Engineer: The target is the N-6 adenine-specific DNA methylase YitW, or possibly one domain of it: MRDKMRDGETIKNDIINQLATVIDPELNVDVVNLGLIYEIDLDKDGICLINMTLTTPACPLTGYLIDSITQAVKKVPEVKNVDVEFVWYPVWTPDRMSDAAKKYFNIDEKQD

The starting design is a 73-residue minibinder: NKLSKLKKRRLKLIRIFIKQLLIILKAIIKLEKEGEDEDEEVEVFGQFFSKRELKIFFQEQSKKFIKFLKKIQ

In silico complex, binder last:
Amino acid sequence: MRDKMRDGETIKNDIINQLATVIDPELNVDVVNLGLIYEIDLDKDGICLINMTLTTPACPLTGYLIDSITQAVKKVPEVKNVDVEFVWYPVWTPDRMSDAAKKYFNIDEKQD
Amino acid sequence: NKLSKLKKRRLKLIRIFIKQLLIILKAIIKLEKEGEDEDEEVEVFGQFFSKRELKIFFQEQSKKFIKFLKKIQ
């Protein structure tokens, strides 16, 4: 009953929270705060499309990240299937990171 | 030590930039070796680029790297 009352914004926030549990083991920051997630779409059939990038296209962690993301996002009750699609252009740079991630790396937006 | 930790974190980001620039540069070198067809393209980062487009891409990515280095000084 309560699962039928959840709005799309609540569901999307739950998906984002699950994605934030997935850590890039090289950078030791989650995929959300690194700015690797470009788009999240959940259709009416429960198919969740995750459009994302990596810091480089030949990343040996690609399989690990697909599996970790899929398992994390499937914890959201409205999600039946997860499709992860990689987008390599535009190239990722640290400018895409959240303020929290920039602080972790001690990057100062004003320090030029 | 805290300063050494911060330097190690930033080195990871520097290595990523260098790796990205090397990918572009290797593609430029490949097209230089195959040589005379200015319309020949190579796939880099999931996109097809001519030699001229790769040189612009390299210049733009290099500018982003220099800007990043200023932010971590």

How does it sit?

Analyst: Every structure and outcome here comes from computed predictions, not from measurement. The binder's first helix lays Leu13, Ile16 and Phe17 across a largely nonpolar patch formed by target Leu27, Thr55, Trp92, Thr93, Pro94 and Phe105, while its Arg9, Lys12 and Gln20 hydrogen-bond to the target backbone. A loop and strand meet target Trp88 and Tyr89, and the second helix reaches target Asp95 and Ile107.

Engineer: Take K12H, F17S and K71R. Binder Lys12 bonds to target Glu26, Phe17 rests on target Thr93 and Pro94, and Lys71 forms a salt bridge with target Asp95. Is this mutant likely to strengthen binding?

Analyst: No, it is predicted to weaken it greatly, so the start remains the working design. No reliable complex emerges. Small, polar serine may leave target Pro94 uncovered, though any of the substitutions could contribute.

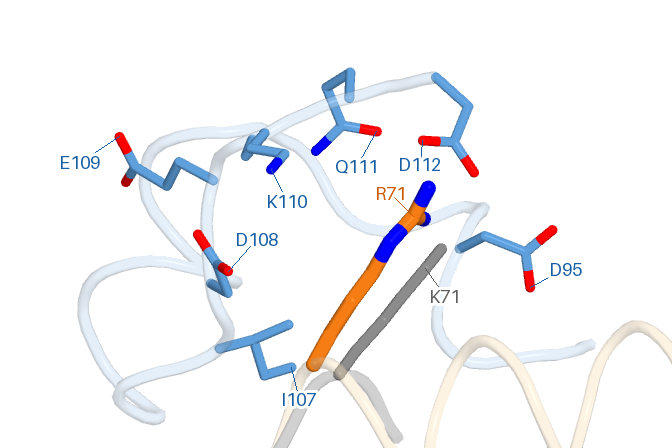
Binder K71R near target Asp95, Ile107 and Asp108, with the old side chain gray, the new one orange and target residues blue. In every panel, a dashed line is a polar contact in that particular model; the text counts only contacts that most of the models share.

Engineer: With F17M and Q20N, the binder changes the ring against target Thr93 and Pro94, and the glutamine bonded to the backbone of target Thr55 and Trp92. Is predicted binding increased, decreased or unchanged?

Analyst: Increased, by prediction, and both substitutions enter the working design. Met17 keeps the same partners. Asn20 retains the bond to target Thr55 and trades target Trp92 for Thr56. The shorter amide may suit this threonine loop, although its effect isn't isolated.

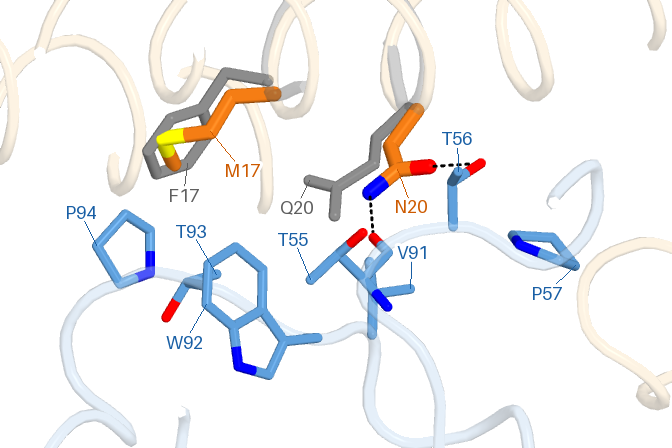
Binder Q20N and F17M beside target Thr55, Thr56, Trp92 and Pro94.

Engineer: Characterise the outcome of L6F, N20R and G46S. Binder Leu6 touches target Phe105 and Asn106, Asn20 bonds to target Thr55 and Thr56, and Gly46 grazes target Trp88.

Analyst: Severely impaired binding is predicted. Arg20 bonds to the backbone of target Leu54, Thr55 and Trp92, but binder Lys12 and Ile16 lose target Leu27. Phe6 trades target Phe105 for Tyr104, and Ser46 has no stable partner. Accommodating the long arginine may displace the helix, outweighing the new bonds.

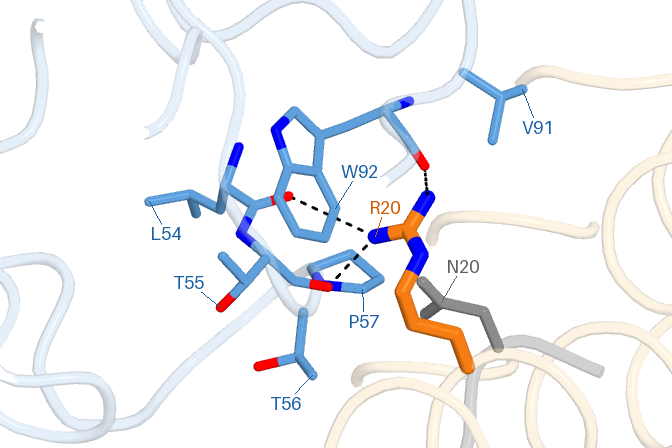
Binder N20R among target Leu54, Thr55, Thr56 and Trp92.

Engineer: Is the F57L, K70R and K71R mutant stronger or weaker than the working design? Binder Phe57 lies on target Tyr89 and Val91, Lys70 has no regular contact, and Lys71 meets target Asp95, Ile107 and Asp108.

Analyst: Stronger, as modelled, and all three carry forward. Arg71 keeps those partners, adds a salt bridge to target Asp112 and touches target Glu109. Leu57 only brushes target Tyr89, and Arg70 stays free. Arginine's broad charged group plausibly suits this acidic stretch, but the gain belongs to the whole set.

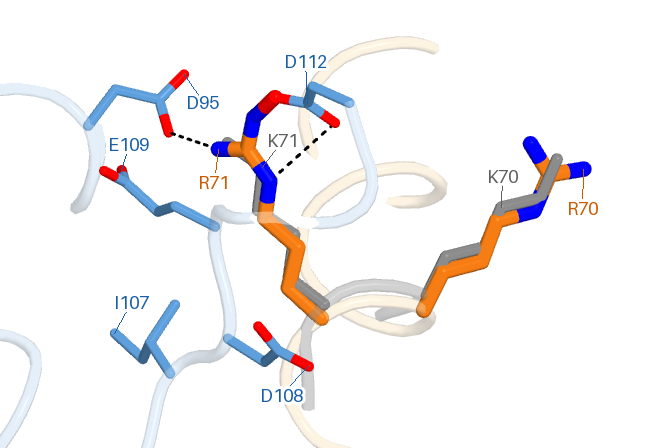
Binder K71R and K70R, with target Asp95, Glu109 and Asp112.

Engineer: Are L13R, I16R and K67H likely to be harmful? Binder Leu13 sits against target Leu27, Pro94 and Phe105, Ile16 against target Leu27, Thr55 and Trp92, and Lys67 just reaches target Asp112.

Analyst: Yes, they are expected to be very harmful. The binder can't be placed with confidence, probably because burying charged groups in a nonpolar patch strips away their water with little compensation.

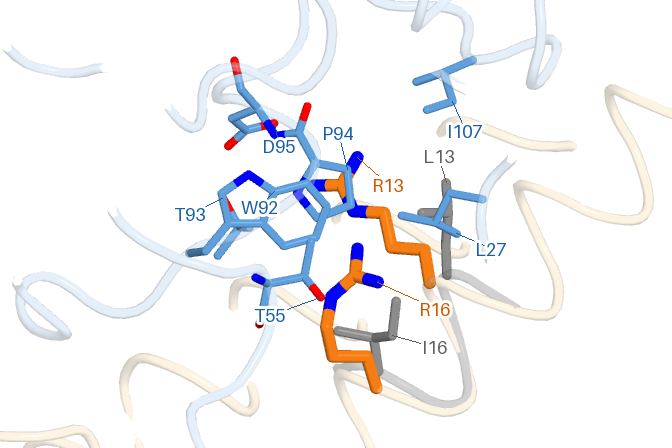
Binder L13R and I16R overlaid on the earlier pose, near target Leu27, Trp92 and Pro94.

Engineer: I23L and Q61V alter the binder residues touching target Pro57 and Val91, respectively. Are they likely to strengthen binding?

Analyst: No, predicted binding weakens. Both replacements keep those partners, and binder Leu57 gains target Val91, but Arg71 loses its bridge to target Asp95. Altered side-chain shapes may shift how the helices sit.

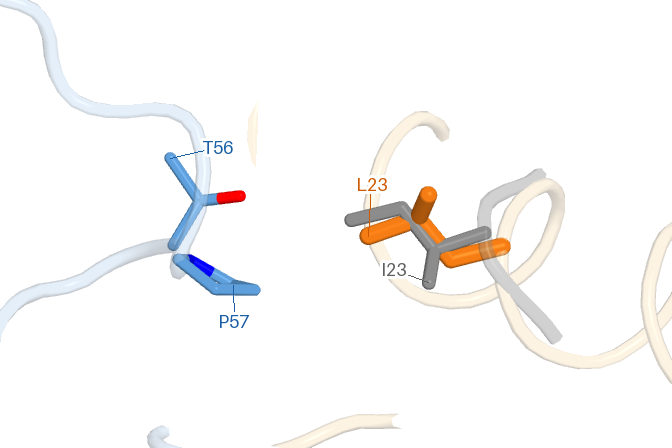
Binder I23L next to target Thr56 and Pro57.

Engineer: Classify the effect of N20Q, Q61M and K67G. Binder Asn20 bonds to target Thr55 and Thr56, Gln61 leans on target Val91, and Lys67 skims target Asp112.

Analyst: Computed binding is sharply decreased. Gln20 bonds to target Trp92 in place of the threonines, Met61 adds target Thr93, Gly67 has no partner, and Arg71 slips off target Ile107. Losing the threonine bonds may matter, and flexible glycine could loosen the second helix.

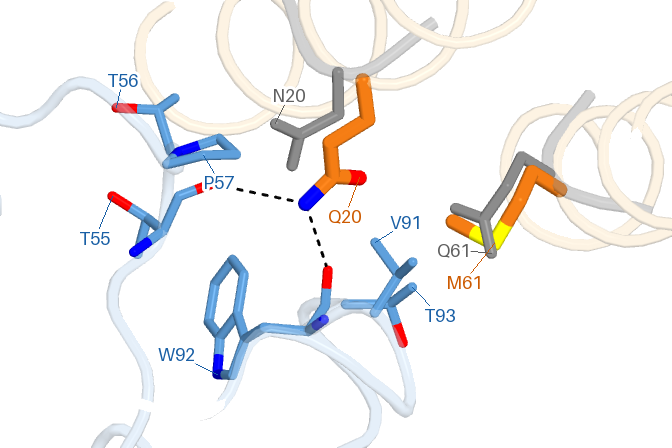
Binder N20Q and Q61M with target Thr55, Thr56, Val91 and Trp92.

Engineer: How would you characterise R9W, N20F and Q61I? Binder Arg9 hydrogen-bonds to target Tyr104, Asn20 to the target's threonine loop, and Gln61 contacts target Val91.

Analyst: Badly impaired binding is expected, with no dependable arrangement to inspect. All three replace polar groups with bulky hydrophobic ones, so lost hydrogen bonds and crowding are plausible causes.

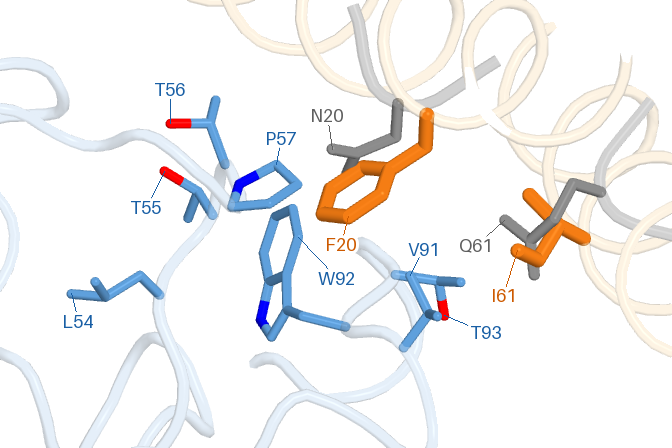
Binder N20F and Q61I near target Thr55, Thr56 and Val91.

Engineer: Consider G46Q, Q61N and K67M. Binder Gln61 rests on target Val91, while Gly46 and Lys67 lightly touch target Trp88 and Asp112, respectively. Stronger or weaker than the working design?

Analyst: Much weaker, in the prediction. Asn61 hardly reaches target Val91 and Thr93, and the other replacements find no lasting partner. Despite some gains elsewhere, binder Leu6 and Arg10 leave target Phe105. Shortening residue 61 or losing the loop's glycine may reseat the binder.

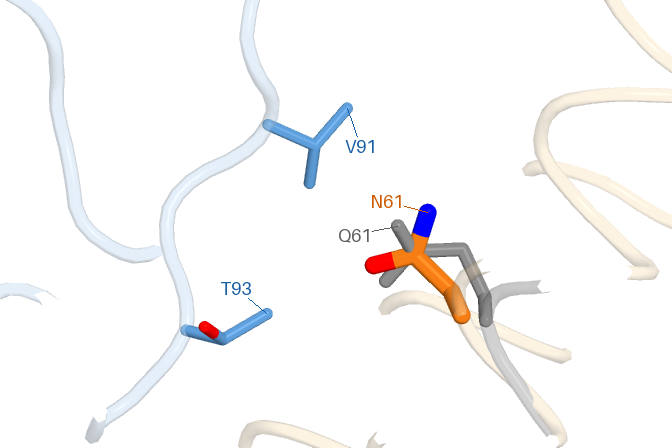
Binder Q61N beside target Val91 and Thr93.

Engineer: Are R9E and F68N likely to hurt? Binder Arg9 lies along target Tyr104 and Phe105, and Phe68 covers target Pro94 and Ile107.

Analyst: Yes, a large loss is predicted, and the placement becomes uncertain. Glutamate cannot donate arginine's hydrogen bonds, and asparagine offers little nonpolar surface, so both helices may lose their footing.

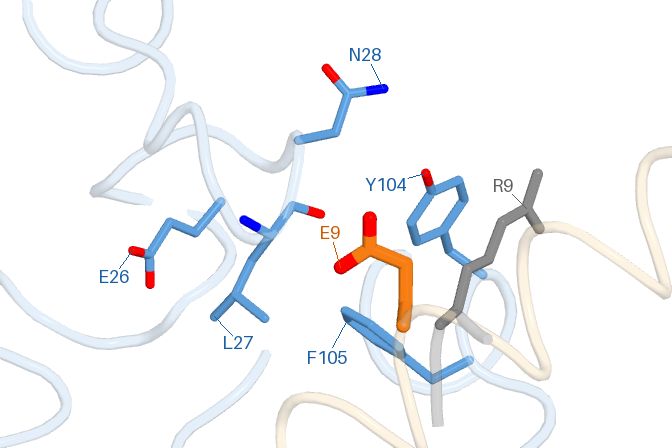
Binder R9E superimposed on the earlier pose, near target Glu26, Tyr104 and Phe105.

Engineer: Are R10Y, N20T and F45M expected to strengthen binding? Binder Arg10 touches target Phe105, Asn20 bonds to target Thr55 and Thr56, and Phe45 nestles against target Pro57, Trp88 and Val91.

Analyst: No, they are predicted to weaken it. Tyr10 only grazes target Phe105, Thr20 makes faint contacts without those bonds, and Met45 meets target Pro57, Phe86 and Trp88. Threonine may be too short to replace the amide.

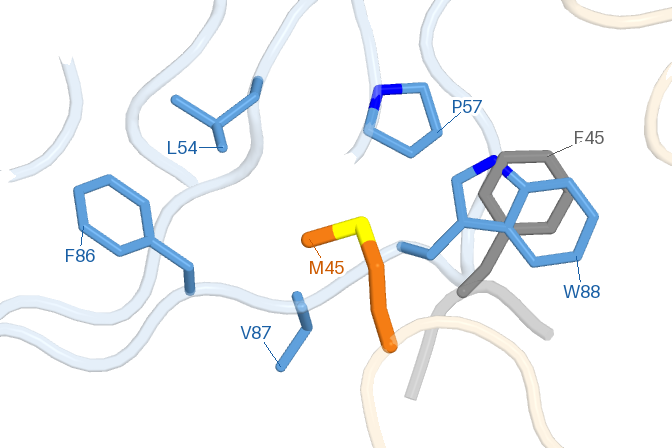
Binder F45M near target Pro57, Phe86 and Trp88, with the old binder overlaid on the new pose.

Engineer: R9W and R71Y replace the binder arginines that bond to target Tyr104 and bridge target Asp95 and Asp112. Is modelled binding increased, decreased or unchanged?

Analyst: Greatly decreased, as computed. Trp9 bonds to the backbone of target Leu27 and touches target Met97, Phe105 and Ile107, while binder Arg10 and Leu13 lose target Phe105. Tyr71 rests on target Asp108 and Glu109 without salt bridges. The new packing apparently cannot repay the lost charge pairing and displaced contacts.

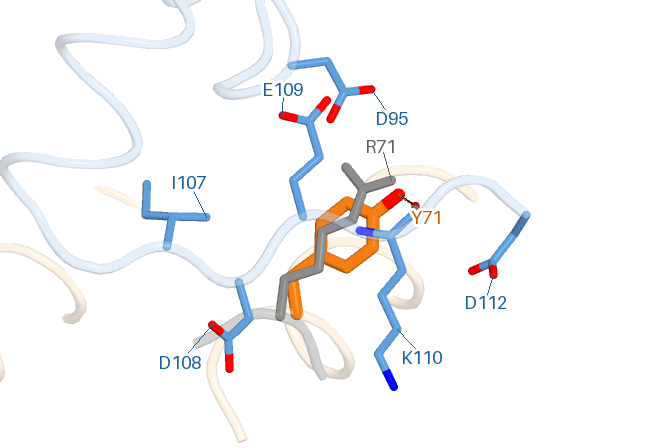
Binder R71Y among target Asp95, Asp108, Glu109 and Asp112.

Engineer: Characterise the outcome of L13K, N20Q and K64R. Binder Leu13 contacts target Leu27, Pro94 and Phe105, Asn20 holds the target's threonine loop, and Lys64 touches target Thr93.

Analyst: Heavily impaired binding is predicted, without a trustworthy complex. Lysine, like arginine earlier, would put a charge into the nonpolar patch, though the change at binder position 20 may add to the damage.

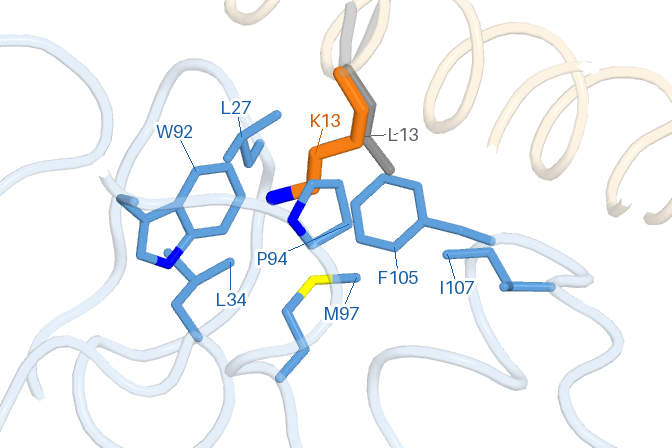
Binder L13K placed on the earlier pose, among target Leu27, Trp92, Pro94 and Phe105.

Engineer: Is a mutant with R10Q, Q47K and K67R predicted to be a stronger or weaker binder than the working design? Binder Arg10 lies on target Phe105, Gln47 on target Tyr89, and Lys67 brushes target Asp112.

Analyst: Stronger, by prediction, and it becomes the working design. Gln10 hydrogen-bonds to the backbone of target Phe105, Lys47 keeps target Tyr89, and Arg67 just reaches target Asp95. Binder Lys19 also picks up target Thr56. The new bond may steady the first helix, but its share is unresolved.

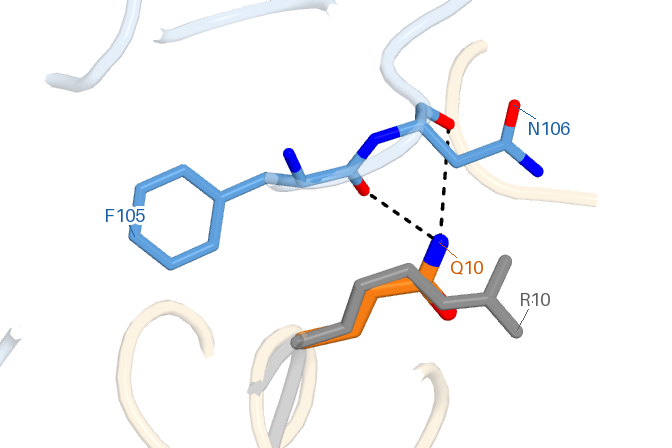
Binder R10Q alongside target Phe105 and Asn106.

Engineer: Are F45K and F49I likely to be harmful? Binder Phe45 meets target Pro57, Trp88 and Val91, and Phe49 meets target Tyr89.

Analyst: No, they are predicted to be about neutral, and the working design stands. Lys45 keeps only target Trp88, and Ile49 disengages. Binder Asn20 switches a bond from target Thr56 to target Trp88, which binder Ile23 and Ile24 now touch too, perhaps compensating for the missing rings.

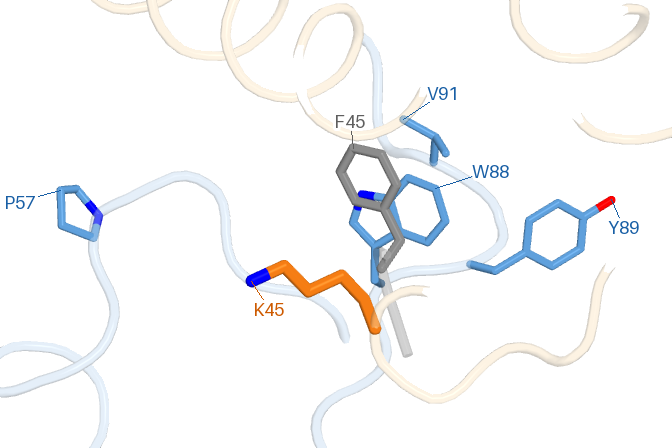
Binder F45K near target Pro57, Trp88, Tyr89 and Val91.

Engineer: G35A, D37S and V44A change binder residues with no sustained target contact. Are they likely to strengthen binding?

Analyst: No, the computed effect is roughly neutral, and they aren't kept. The replacements also stay off the target, which probably explains it.

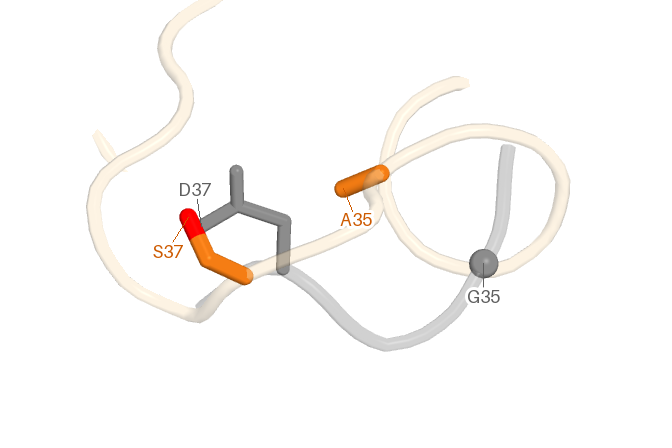
Binder G35A and D37S, with the old binder overlaid on the new pose and no target residue close enough to draw.

Engineer: Classify the effect of M17F, Q59N and R71K. Binder Met17 covers target Thr93 and Pro94, Gln59 has no stable partner, and Arg71 bridges target Asp95 and Asp112.

Analyst: Predicted binding is essentially unchanged, so the working design stays. Phe17 covers the same residues, Asn59 remains free, and Lys71 bridges target Asp95 and Glu109. Both reversions seem tolerable here, which cautions against crediting the earlier gains to binder Met17 or Arg71 alone.

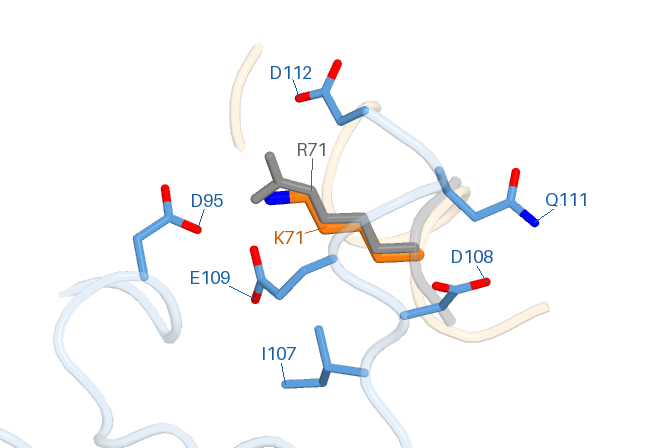
Binder R71K with target Asp95, Glu109 and Asp112.

Engineer: How would you characterise N20Q, K63E and R71K? Binder Asn20 bonds to target Thr55 and Thr56, Lys63 lacks a lasting contact, and Arg71 pairs with target Asp95 and Asp112.

Analyst: Impaired binding is expected. Gln20 exchanges the threonine bonds for one to target Trp92, and Lys71 again bridges target Asp95 and Glu109. Since R71K appeared tolerable and Glu63 stays off the target, N20Q is the likeliest cause, although the charge reversal could contribute.

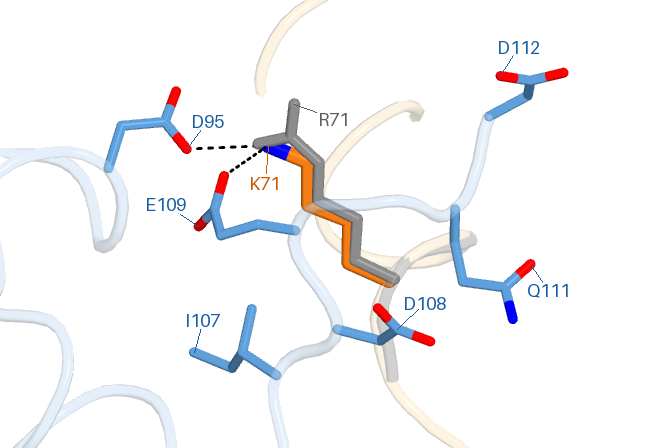
Binder R71K beside target Asp95, Asp108 and Glu109.

Engineer: Which design comes out best overall?

Analyst: The one carrying R10Q, F17M, Q20N, Q47K, F57L, K67R, K70R and K71R. It is predicted to bind far better than the start, with a confidently modelled interface: NKLSKLKKRQLKLIRIMIKNLLIILKAIIKLEKEGEDEDEEVEVFGKFFSKRELKILFQEQSKKFIRFLRRIQ

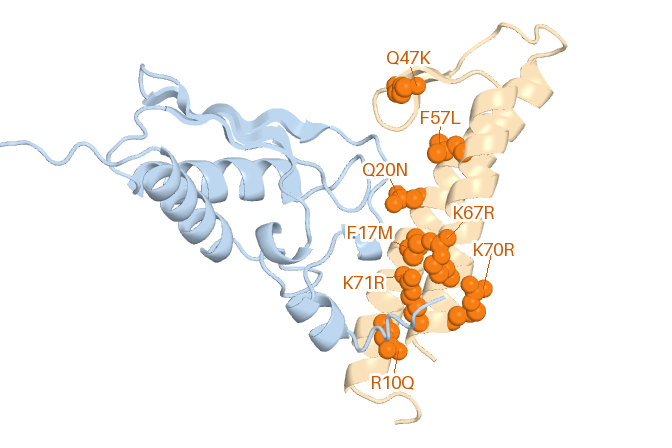
The whole final complex, with the target pale blue, the binder pale orange and side chains that differ from the start as orange spheres.

Engineer: What does this target want from a binder?

Analyst: Because substitutions come in groups, individual preferences are inferences. The predictions favor a nonpolar core of binder Leu13, Ile16, methionine or phenylalanine at 17, and Phe68, covering target Leu27, Trp92, Pro94, Phe105 and Ile107. Around it they favor hydrogen bonders with the appropriate reach: Asn20 for the target's threonine loop, Arg9 for target Tyr104 and perhaps Gln10 for target Phe105. Arginine or lysine at binder position 71 suits target Asp95 and the acidic tail.

They also favor keeping binder Gly46 and Gln61, since every mutant altering either fares worse, whereas the rings at 45 and 49 appear replaceable. They argue against charges at binder positions 13 and 16, small polar residues at 17 and 68, tryptophan or glutamate at 9, replacing Asn20, and removing the positive charge at 71.